# A nanobody against PqqD, replacement by replacement

Target, pyrroloquinoline quinone biosynthesis protein PqqD from Lentisphaerota: MFEFMQKRKSSGLDRRTSLMAIPVVNASVVSVPKKQGLEITLDVRRGDGFLARFQPPVMQRRVELDEIGAAVYGMIDGERSALDIVNWFVGQYKVNRREAELSCVEFLKSLAQRGVISIAVR

Starting nanobody: QVQLVESGGGLVQAGGSLRLSCTASGRTSSTNAYAWFRQAPGKERDRVSAIGGSSGITWYHDSVKGRFTISRDNAKNTVYLQMNSLKPEDTAVYYCAAGSGLLTTGGLGYDYWGQGTQVTVSS

Here is the predicted structure of the unmutated complex.
């Protein structure tokens, strides 16, 4: 049961609970390989702010990832928790656990903030 | 908040070397990654190199691999970009950036930016 409640909890949860969350790539997201990394595009809806009425109702957002970001992104499968991804990152890059946690968690948060992924808690 | 100050830019002939420095101050404990970006007139800003926290993970754009070296001195809160074998196409304003954006290009995850330092490579 990781559905709708995940959004309300993520702002008030501690770091350990965030590591148990399961990221999922949003359905409208498209990715294209690049020579050095990955380009992600997605549609976002127009906001309700003052200037939004002068913009089209759907806009494109572009996110570029380097090779390491692309590899972490490829680990997002709706089955692995953030902790699973951190454990993989530690083994893959031989980094200490604290650096892996900071890097992976902040990366996943940035993707979620930009609408690329959703994060669920089991 | 974090403040970043770049130094070390200037005019150099092709084939020459420069070392850029970026000194961070303020609440630097909230930053995990540093990067150098550059922007030439009429071009988009590109990430040139990045360095992670304690792991020392580095990343280089293909156009600078083998010529540029990023390093950091945590005691001084300073990041360096050693630029060797400079070419006229390296001419740009170079920016230091900091944040949690170790894993991306295009500025995602870099919340703090310096004012930039000009590097000009003459033929």
């Amino acid at each position: 049961m990781f559905e709708f409640m995940q959004k309300r909890k993520s702002s008030g949860l501690d770091r350990r609970t965030s590591l148990m969350a399961i990221p999922v790539v949003n359905a409208s997201v498209v990715s294209v390989p690049k020579k050095q990394g990955l380009e992600i595009t997605l549609d976002v809806r127009r906001g309700d702010g003052f200037l939004a009425r002068f913009q089209p109702p759907v806009m494109q957002r572009r996110v570029e990832l380097d090779e390491i970001g692309a590899a972490v992104y490829g680990m997002i499968d709706g089955e692995r928790s953030a902790l699973d991804i951190v454990n993989w990152f530690v083994g893959q890059y031989k980094v200490n656990r604290r650096e892996a946690e900071l890097s992976c968690v902040e990366f996943l948060k940035s993707l979620a903030q930009r609408g690329v992924i959703s994060i669920a808690v089991r | 908040q974090v403040q970043l100050v770049e130094s070390g830019g200037g005019l150099v002939q092709a084939g020459g070397s420069l070392r850029l420095s970026c000194t961070a101050s303020g609440r630097t404990s909230s930053t995990n990654a540093y990067a150098w970006f550059r922007q030439a007139p009429g071009k988009e800003r590109d990430r040139v190199s990045a360095i992670g926290g304690s792991s020392g993970i580095t990343w280089y754009h293909d156009s600078v691999k083998g010529r540029f070296t990023i390093s950091r001195d945590n005691a001084k809160n300073t990041v360096y970009l050693q630029m060797n074998s400079l070419k006229p196409e390296d001419t740009a304003v170079y920016y230091c950036a900091a944040g949690s954006g170790l894993l991306t290009t295009g500025g995602l995850g870099y919340d703090y930016w310096g004012q930039g330092t000009q590097v000009t490579v003459s033929s």

The target site combines a strand and loop around Glu64 and Asp66, a hydrophobic patch including Ile68, Phe89 and Phe107, and a helix carrying Glu99. The nanobody meets it mainly through its CDR2 and CDR3 loops.

All structures and outcomes here come from computation, not experiment. Numbering is sequential along each chain. Each candidate alters the parent sequence, meaning the best nanobody so far, so replaced residues are always the binder's.

## Candidate 1

Do phenylalanine in place of Leu103 and proline in place of Thr105 damage the interface?

Prediction: Yes, binding likely suffers. In the parent's CDR3, Leu103 sits in the hydrophobic patch and Thr105 makes a backbone hydrogen bond with target Glu64. The candidate has no reliable pose, leaving the responsible replacement unclear.

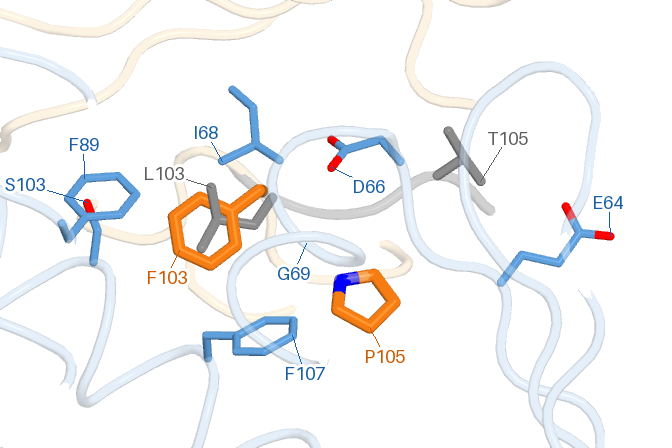
Phenylalanine at 103 and proline at 105 near target Glu64 and Phe107, with old side chains gray, new ones orange and target residues blue. Only one of the repeated predictions is pictured each time, with dashes for its possible hydrogen bonds; the text follows the consensus of the predictions, so the two can differ.

## Candidate 2

With glutamate in place of Ser100 and proline in place of Leu103, is this a better binder than the parent sequence?

Prediction: No, it is poorer. The parent's Ser100 touches target Glu106, while Leu103 bonds to the backbone of target Asp66 and Gly69. No dependable model emerges, but charge repulsion and proline's missing amide hydrogen are plausible causes.

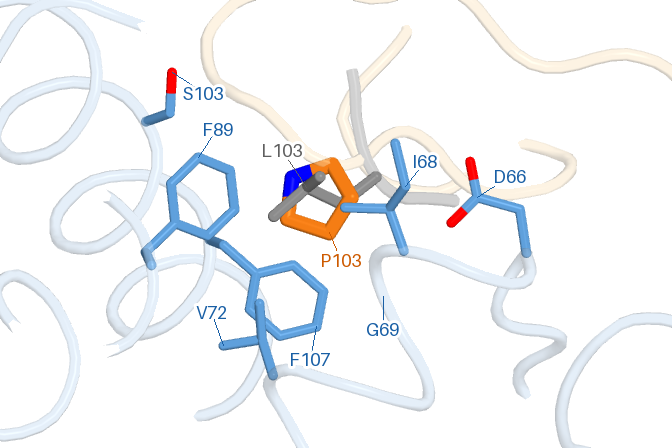
Proline at 103 near target Asp66 and Gly69.

## Candidate 3

Is binding worse with histidine in place of Asn32 and isoleucine in place of Leu103?

Prediction: Yes, it is worse. Asn32, in CDR1, touches target Leu102 and hydrogen-bonds to target Ser103. A ring there, or branching nearer the backbone at 103, may fit poorly, though the new contacts are uncertain.

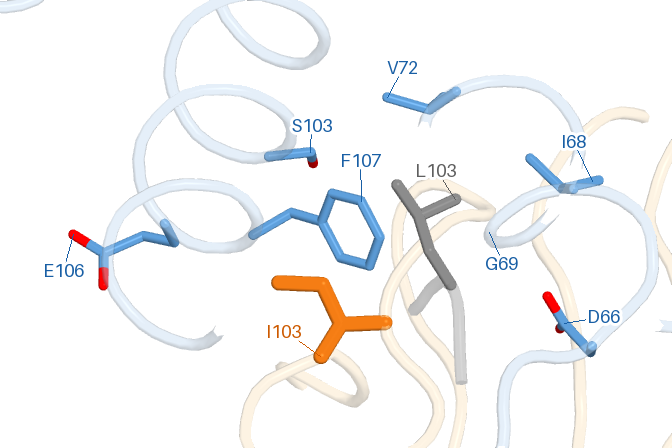
Isoleucine at 103 near target Ile68 and Phe107.

## Candidate 4

Is binding preserved, improved or reduced with proline in place of Thr105?

Prediction: Reduced. Thr105 pairs with the backbone of target Glu64 and rests against target Asp66. The candidate cannot be placed reliably, but proline probably disrupts that pairing, which could also account for candidate 1.

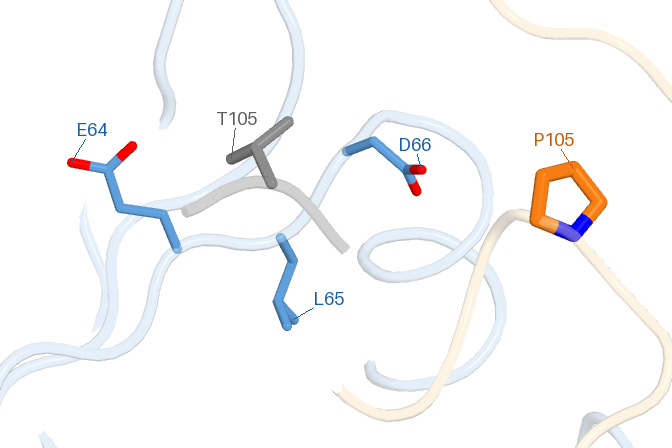
Proline at 105, overlaid on the parent's pose, near target Glu64 and Asp66.

## Candidate 5

Do phenylalanine in place of Trp59 and serine in place of Thr104 harm the interface?

Prediction: Yes, binding likely weakens. Trp59, in CDR2, hydrogen-bonds to target Glu67, and Thr104 touches target Phe107. The replacements remove a hydrogen-bond donor and a methyl group; without a trustworthy pose, either loss remains suspect.

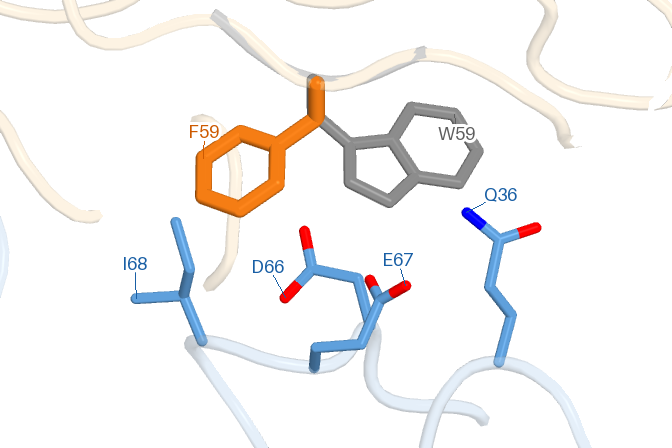
Phenylalanine at 59, overlaid on the parent's pose, near target Asp66 and Glu67.

## Candidate 6

Do arginine in place of Asn32 and proline in place of Leu103 make a better binder?

Prediction: No, a poorer one. Its contacts are unresolved. As in candidate 2, proline may cost both leucine's packing and its backbone bonding, although arginine could contribute.

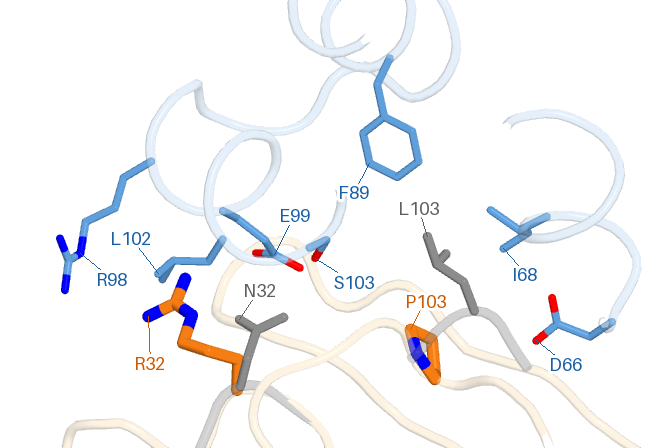
Proline at 103 and arginine at 32, overlaid on the parent's pose, near target Asp66 and Leu102.

## Candidate 7

Is binding worse with glutamine in place of Asn32 and serine in place of Leu103?

Prediction: Yes, it is worse. No clear pose emerges. Small, polar serine seems ill suited to the patch that leucine covers, but its effect cannot be separated from glutamine's.

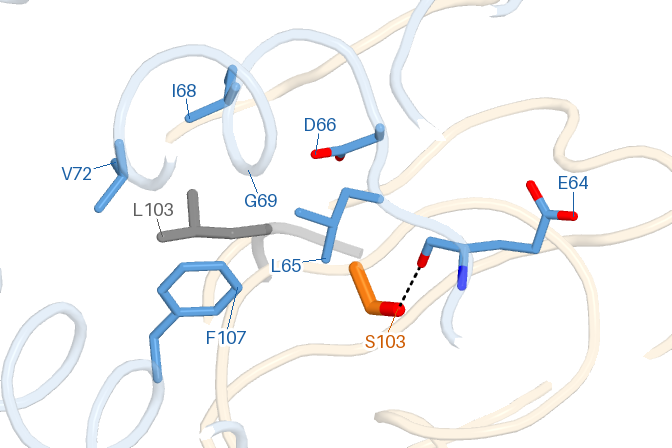
Serine at 103 near target Ile68, Val72 and Phe107.

## Candidate 8

Is binding preserved, improved or reduced with glycine in place of Ser55 and phenylalanine in place of Leu103?

Prediction: Greatly improved, and both replacements carry forward. Phe103 keeps leucine's hydrophobic partners and its bond to target Asp66, adds target Ser103, and now packs against target Gly69 instead of bonding to it. Gly55 gives up serine's contact with target Val95 and bonds to target Glu99. The larger ring plausibly fills the patch better, though glycine may share the credit.

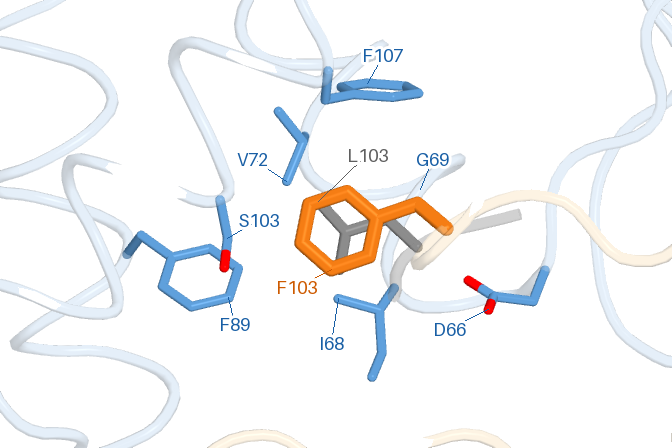
Phenylalanine at 103 near target Phe89, Ser103 and Phe107.

## Candidate 9

Does tyrosine in place of Phe103 damage the interface?

Prediction: Yes, binding likely suffers. Tyrosine retains every contact except target Val72, so the contacts explain little. Burying its hydroxyl in largely nonpolar surroundings may be costly.

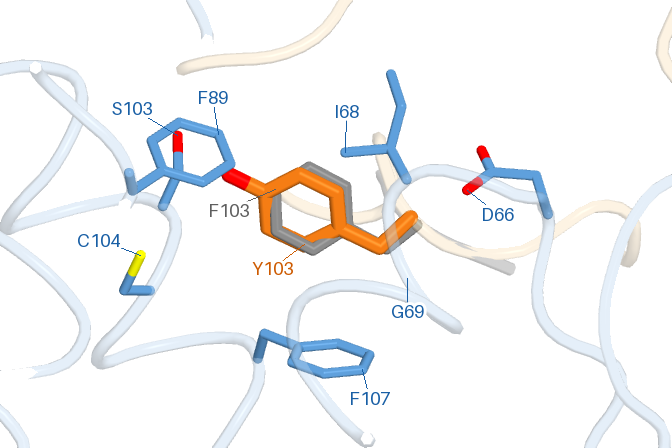
Tyrosine at 103 near target Phe89 and Phe107.

## Candidate 10

With histidine in place of Gly53 and asparagine in place of Trp59, is this a better binder than the parent sequence?

Prediction: Yes, it is better, and both replacements are kept. His53 only grazes target Glu99 and Leu102. Asn59 still touches target Ile68 and hydrogen-bonds to target Asp66, which tryptophan merely rests against. A compact polar group may suit this acidic edge, but neither replacement is tested alone.

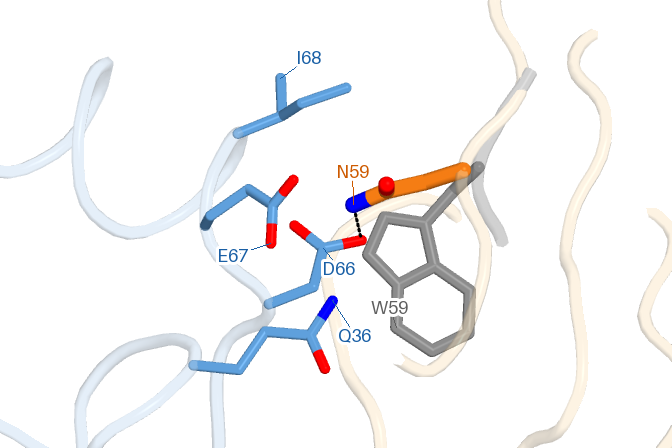
Asparagine at 59 near target Asp66, Glu67 and Ile68.

## Candidate 11

Is binding worse with phenylalanine in place of Thr104?

Prediction: No, it is better, and this becomes the parent sequence. Threonine only brushes the target strand, whereas Phe104 lies against target Val63, Leu65, Phe107, Ser110 and Leu111. The ring apparently fills a mostly hydrophobic space between strand and helix.

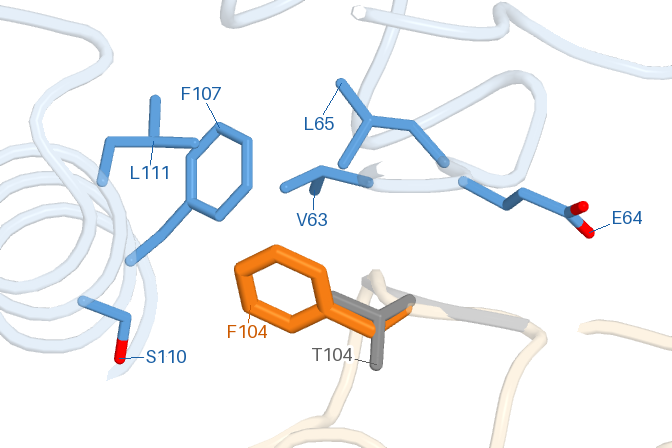
Phenylalanine at 104 near target Val63, Leu65 and Phe107.

## Candidate 12

Is binding preserved, improved or reduced with glutamate in place of Gly52 and tyrosine in place of Phe103?

Prediction: Sharply reduced. Gly52 lies close to target Glu99, so glutamate may add crowding and repulsion to the tyrosine penalty seen in candidate 9. There is no reliable pose to confirm this.

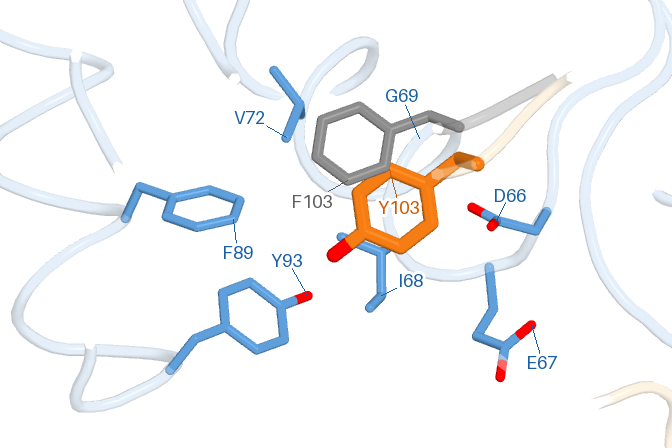
Tyrosine at 103, overlaid on the parent's pose, near target Ile68 and Phe89.

## Candidate 13

Does leucine in place of both Phe103 and Phe104 harm the interface?

Prediction: Yes, binding likely weakens. Position 103 loses target Phe89 and Ser103, and position 104 retains only target Phe107. Leucine is hydrophobic too, so size and shape appear to matter for this pair.

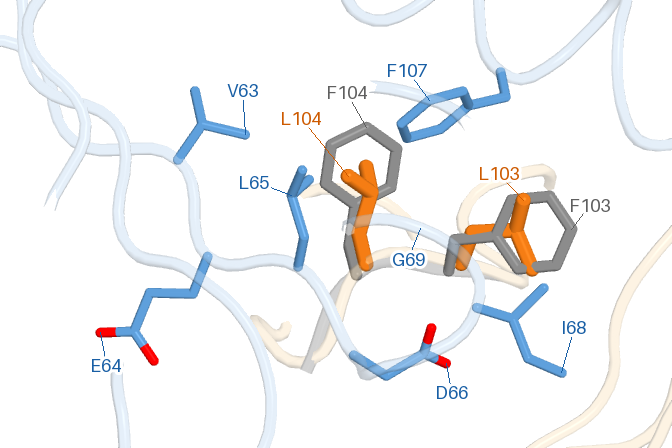
Leucines at 103 and 104 near target Leu65, Ile68 and Phe107.

## Candidate 14

Does arginine in place of Ile57 make a better binder?

Prediction: No, a far poorer one. Arginine keeps this CDR2 position's contacts with target Phe89, Val95 and Glu99, adding target Ile68 and a salt bridge to that glutamate. However, binder Gly55 and Asn59 lose hydrogen bonds that the current parent makes to target Glu99 and Glu67, respectively. Those losses, and a charge against nonpolar residues, may outweigh the bridge.

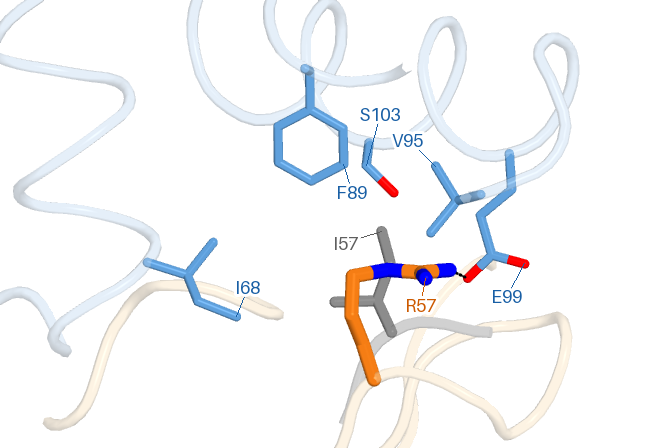
Arginine at 57 near target Phe89, Val95 and Glu99.

## Candidate 15

Is binding worse with glycine in place of Phe103 and isoleucine in place of Thr105?

Prediction: Yes, much worse. The pose is uncertain, but glycine presumably leaves the hydrophobic patch uncovered, while isoleucine brings nonpolar bulk beside target Asp66. Their separate effects are unknown.

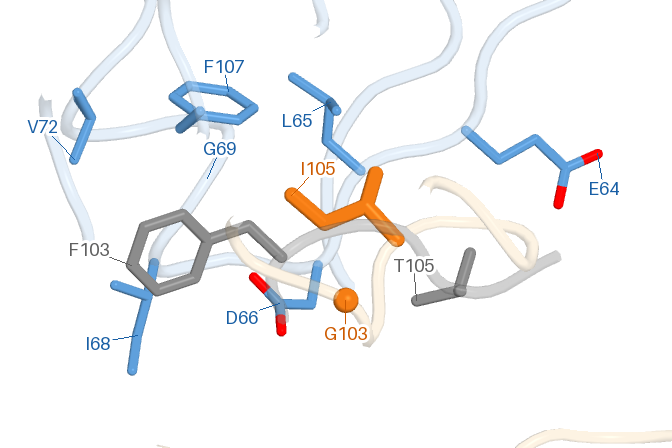
Glycine at 103 and isoleucine at 105, overlaid on the parent's pose, near target Asp66 and Phe107.

## Candidate 16

Is binding preserved, improved or reduced with serine in place of Asn59?

Prediction: Preserved, and the parent sequence stays. Serine keeps the hydrogen bond to target Asp66 but loses target Glu67 and Ile68, suggesting that those two contacts are dispensable here.

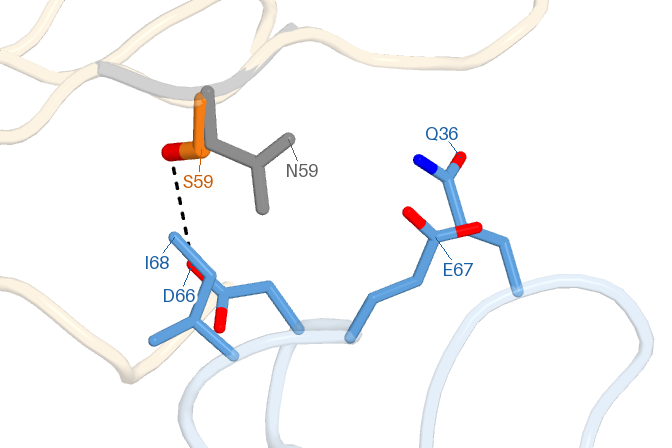
Serine at 59 near target Asp66 and Glu67.

## Candidate 17

Does tyrosine in place of Asn32 damage the interface?

Prediction: No, binding likely holds, though the replacement is not adopted. Asn32 now rests against target Glu106, while tyrosine finds no consistent partner. This position seems to contribute little in this parent.

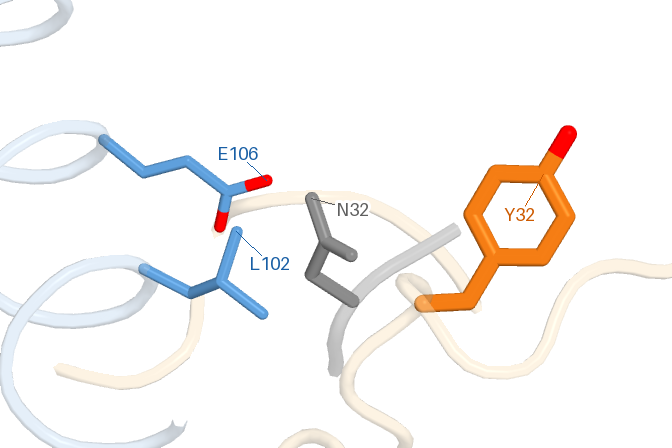
Tyrosine at 32 near target Leu102 and Glu106.

## What the target wants

The best design is candidate 11, predicted to bind far better than the start. It carries His53, Gly55, Asn59, Phe103 and Phe104.

Its sequence: QVQLVESGGGLVQAGGSLRLSCTASGRTSSTNAYAWFRQAPGKERDRVSAIGHSGGITNYHDSVKGRFTISRDNAKNTVYLQMNSLKPEDTAVYYCAAGSGLFFTGGLGYDYWGQGTQVTVSS

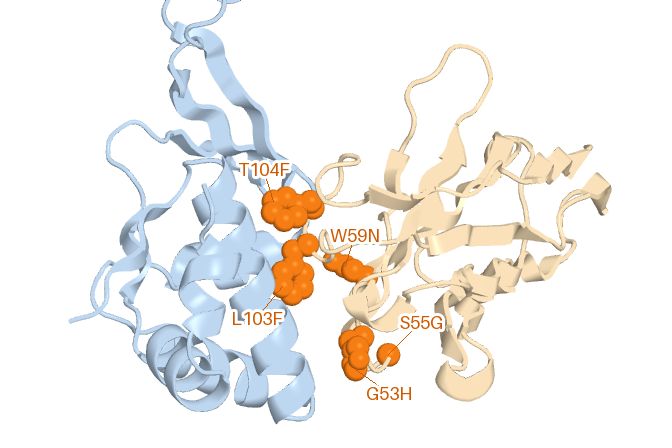
The final complex, with the target pale blue, the binder pale orange and side chains that differ from the start as orange spheres.

The predictions favor phenylalanines at binder positions 103 and 104, covering the hydrophobic surface around target Phe107, with backbone bonds from 103 and Thr105 to target Asp66 and Glu64. In CDR2, they favor nonpolar isoleucine at 57, a small hydrogen-bonding side chain at 59, and a backbone at 54 to 56 that can reach target Glu99. Binder framework residues Arg47 and Lys65 add modelled salt bridges to target Asp66 and Glu67.

Single replacements argue against tyrosine at 103, proline at 105 and arginine at 57. Smaller residues at 103, and glutamate facing the target's acidic residues, also look unfavorable, although that evidence comes only from paired replacements.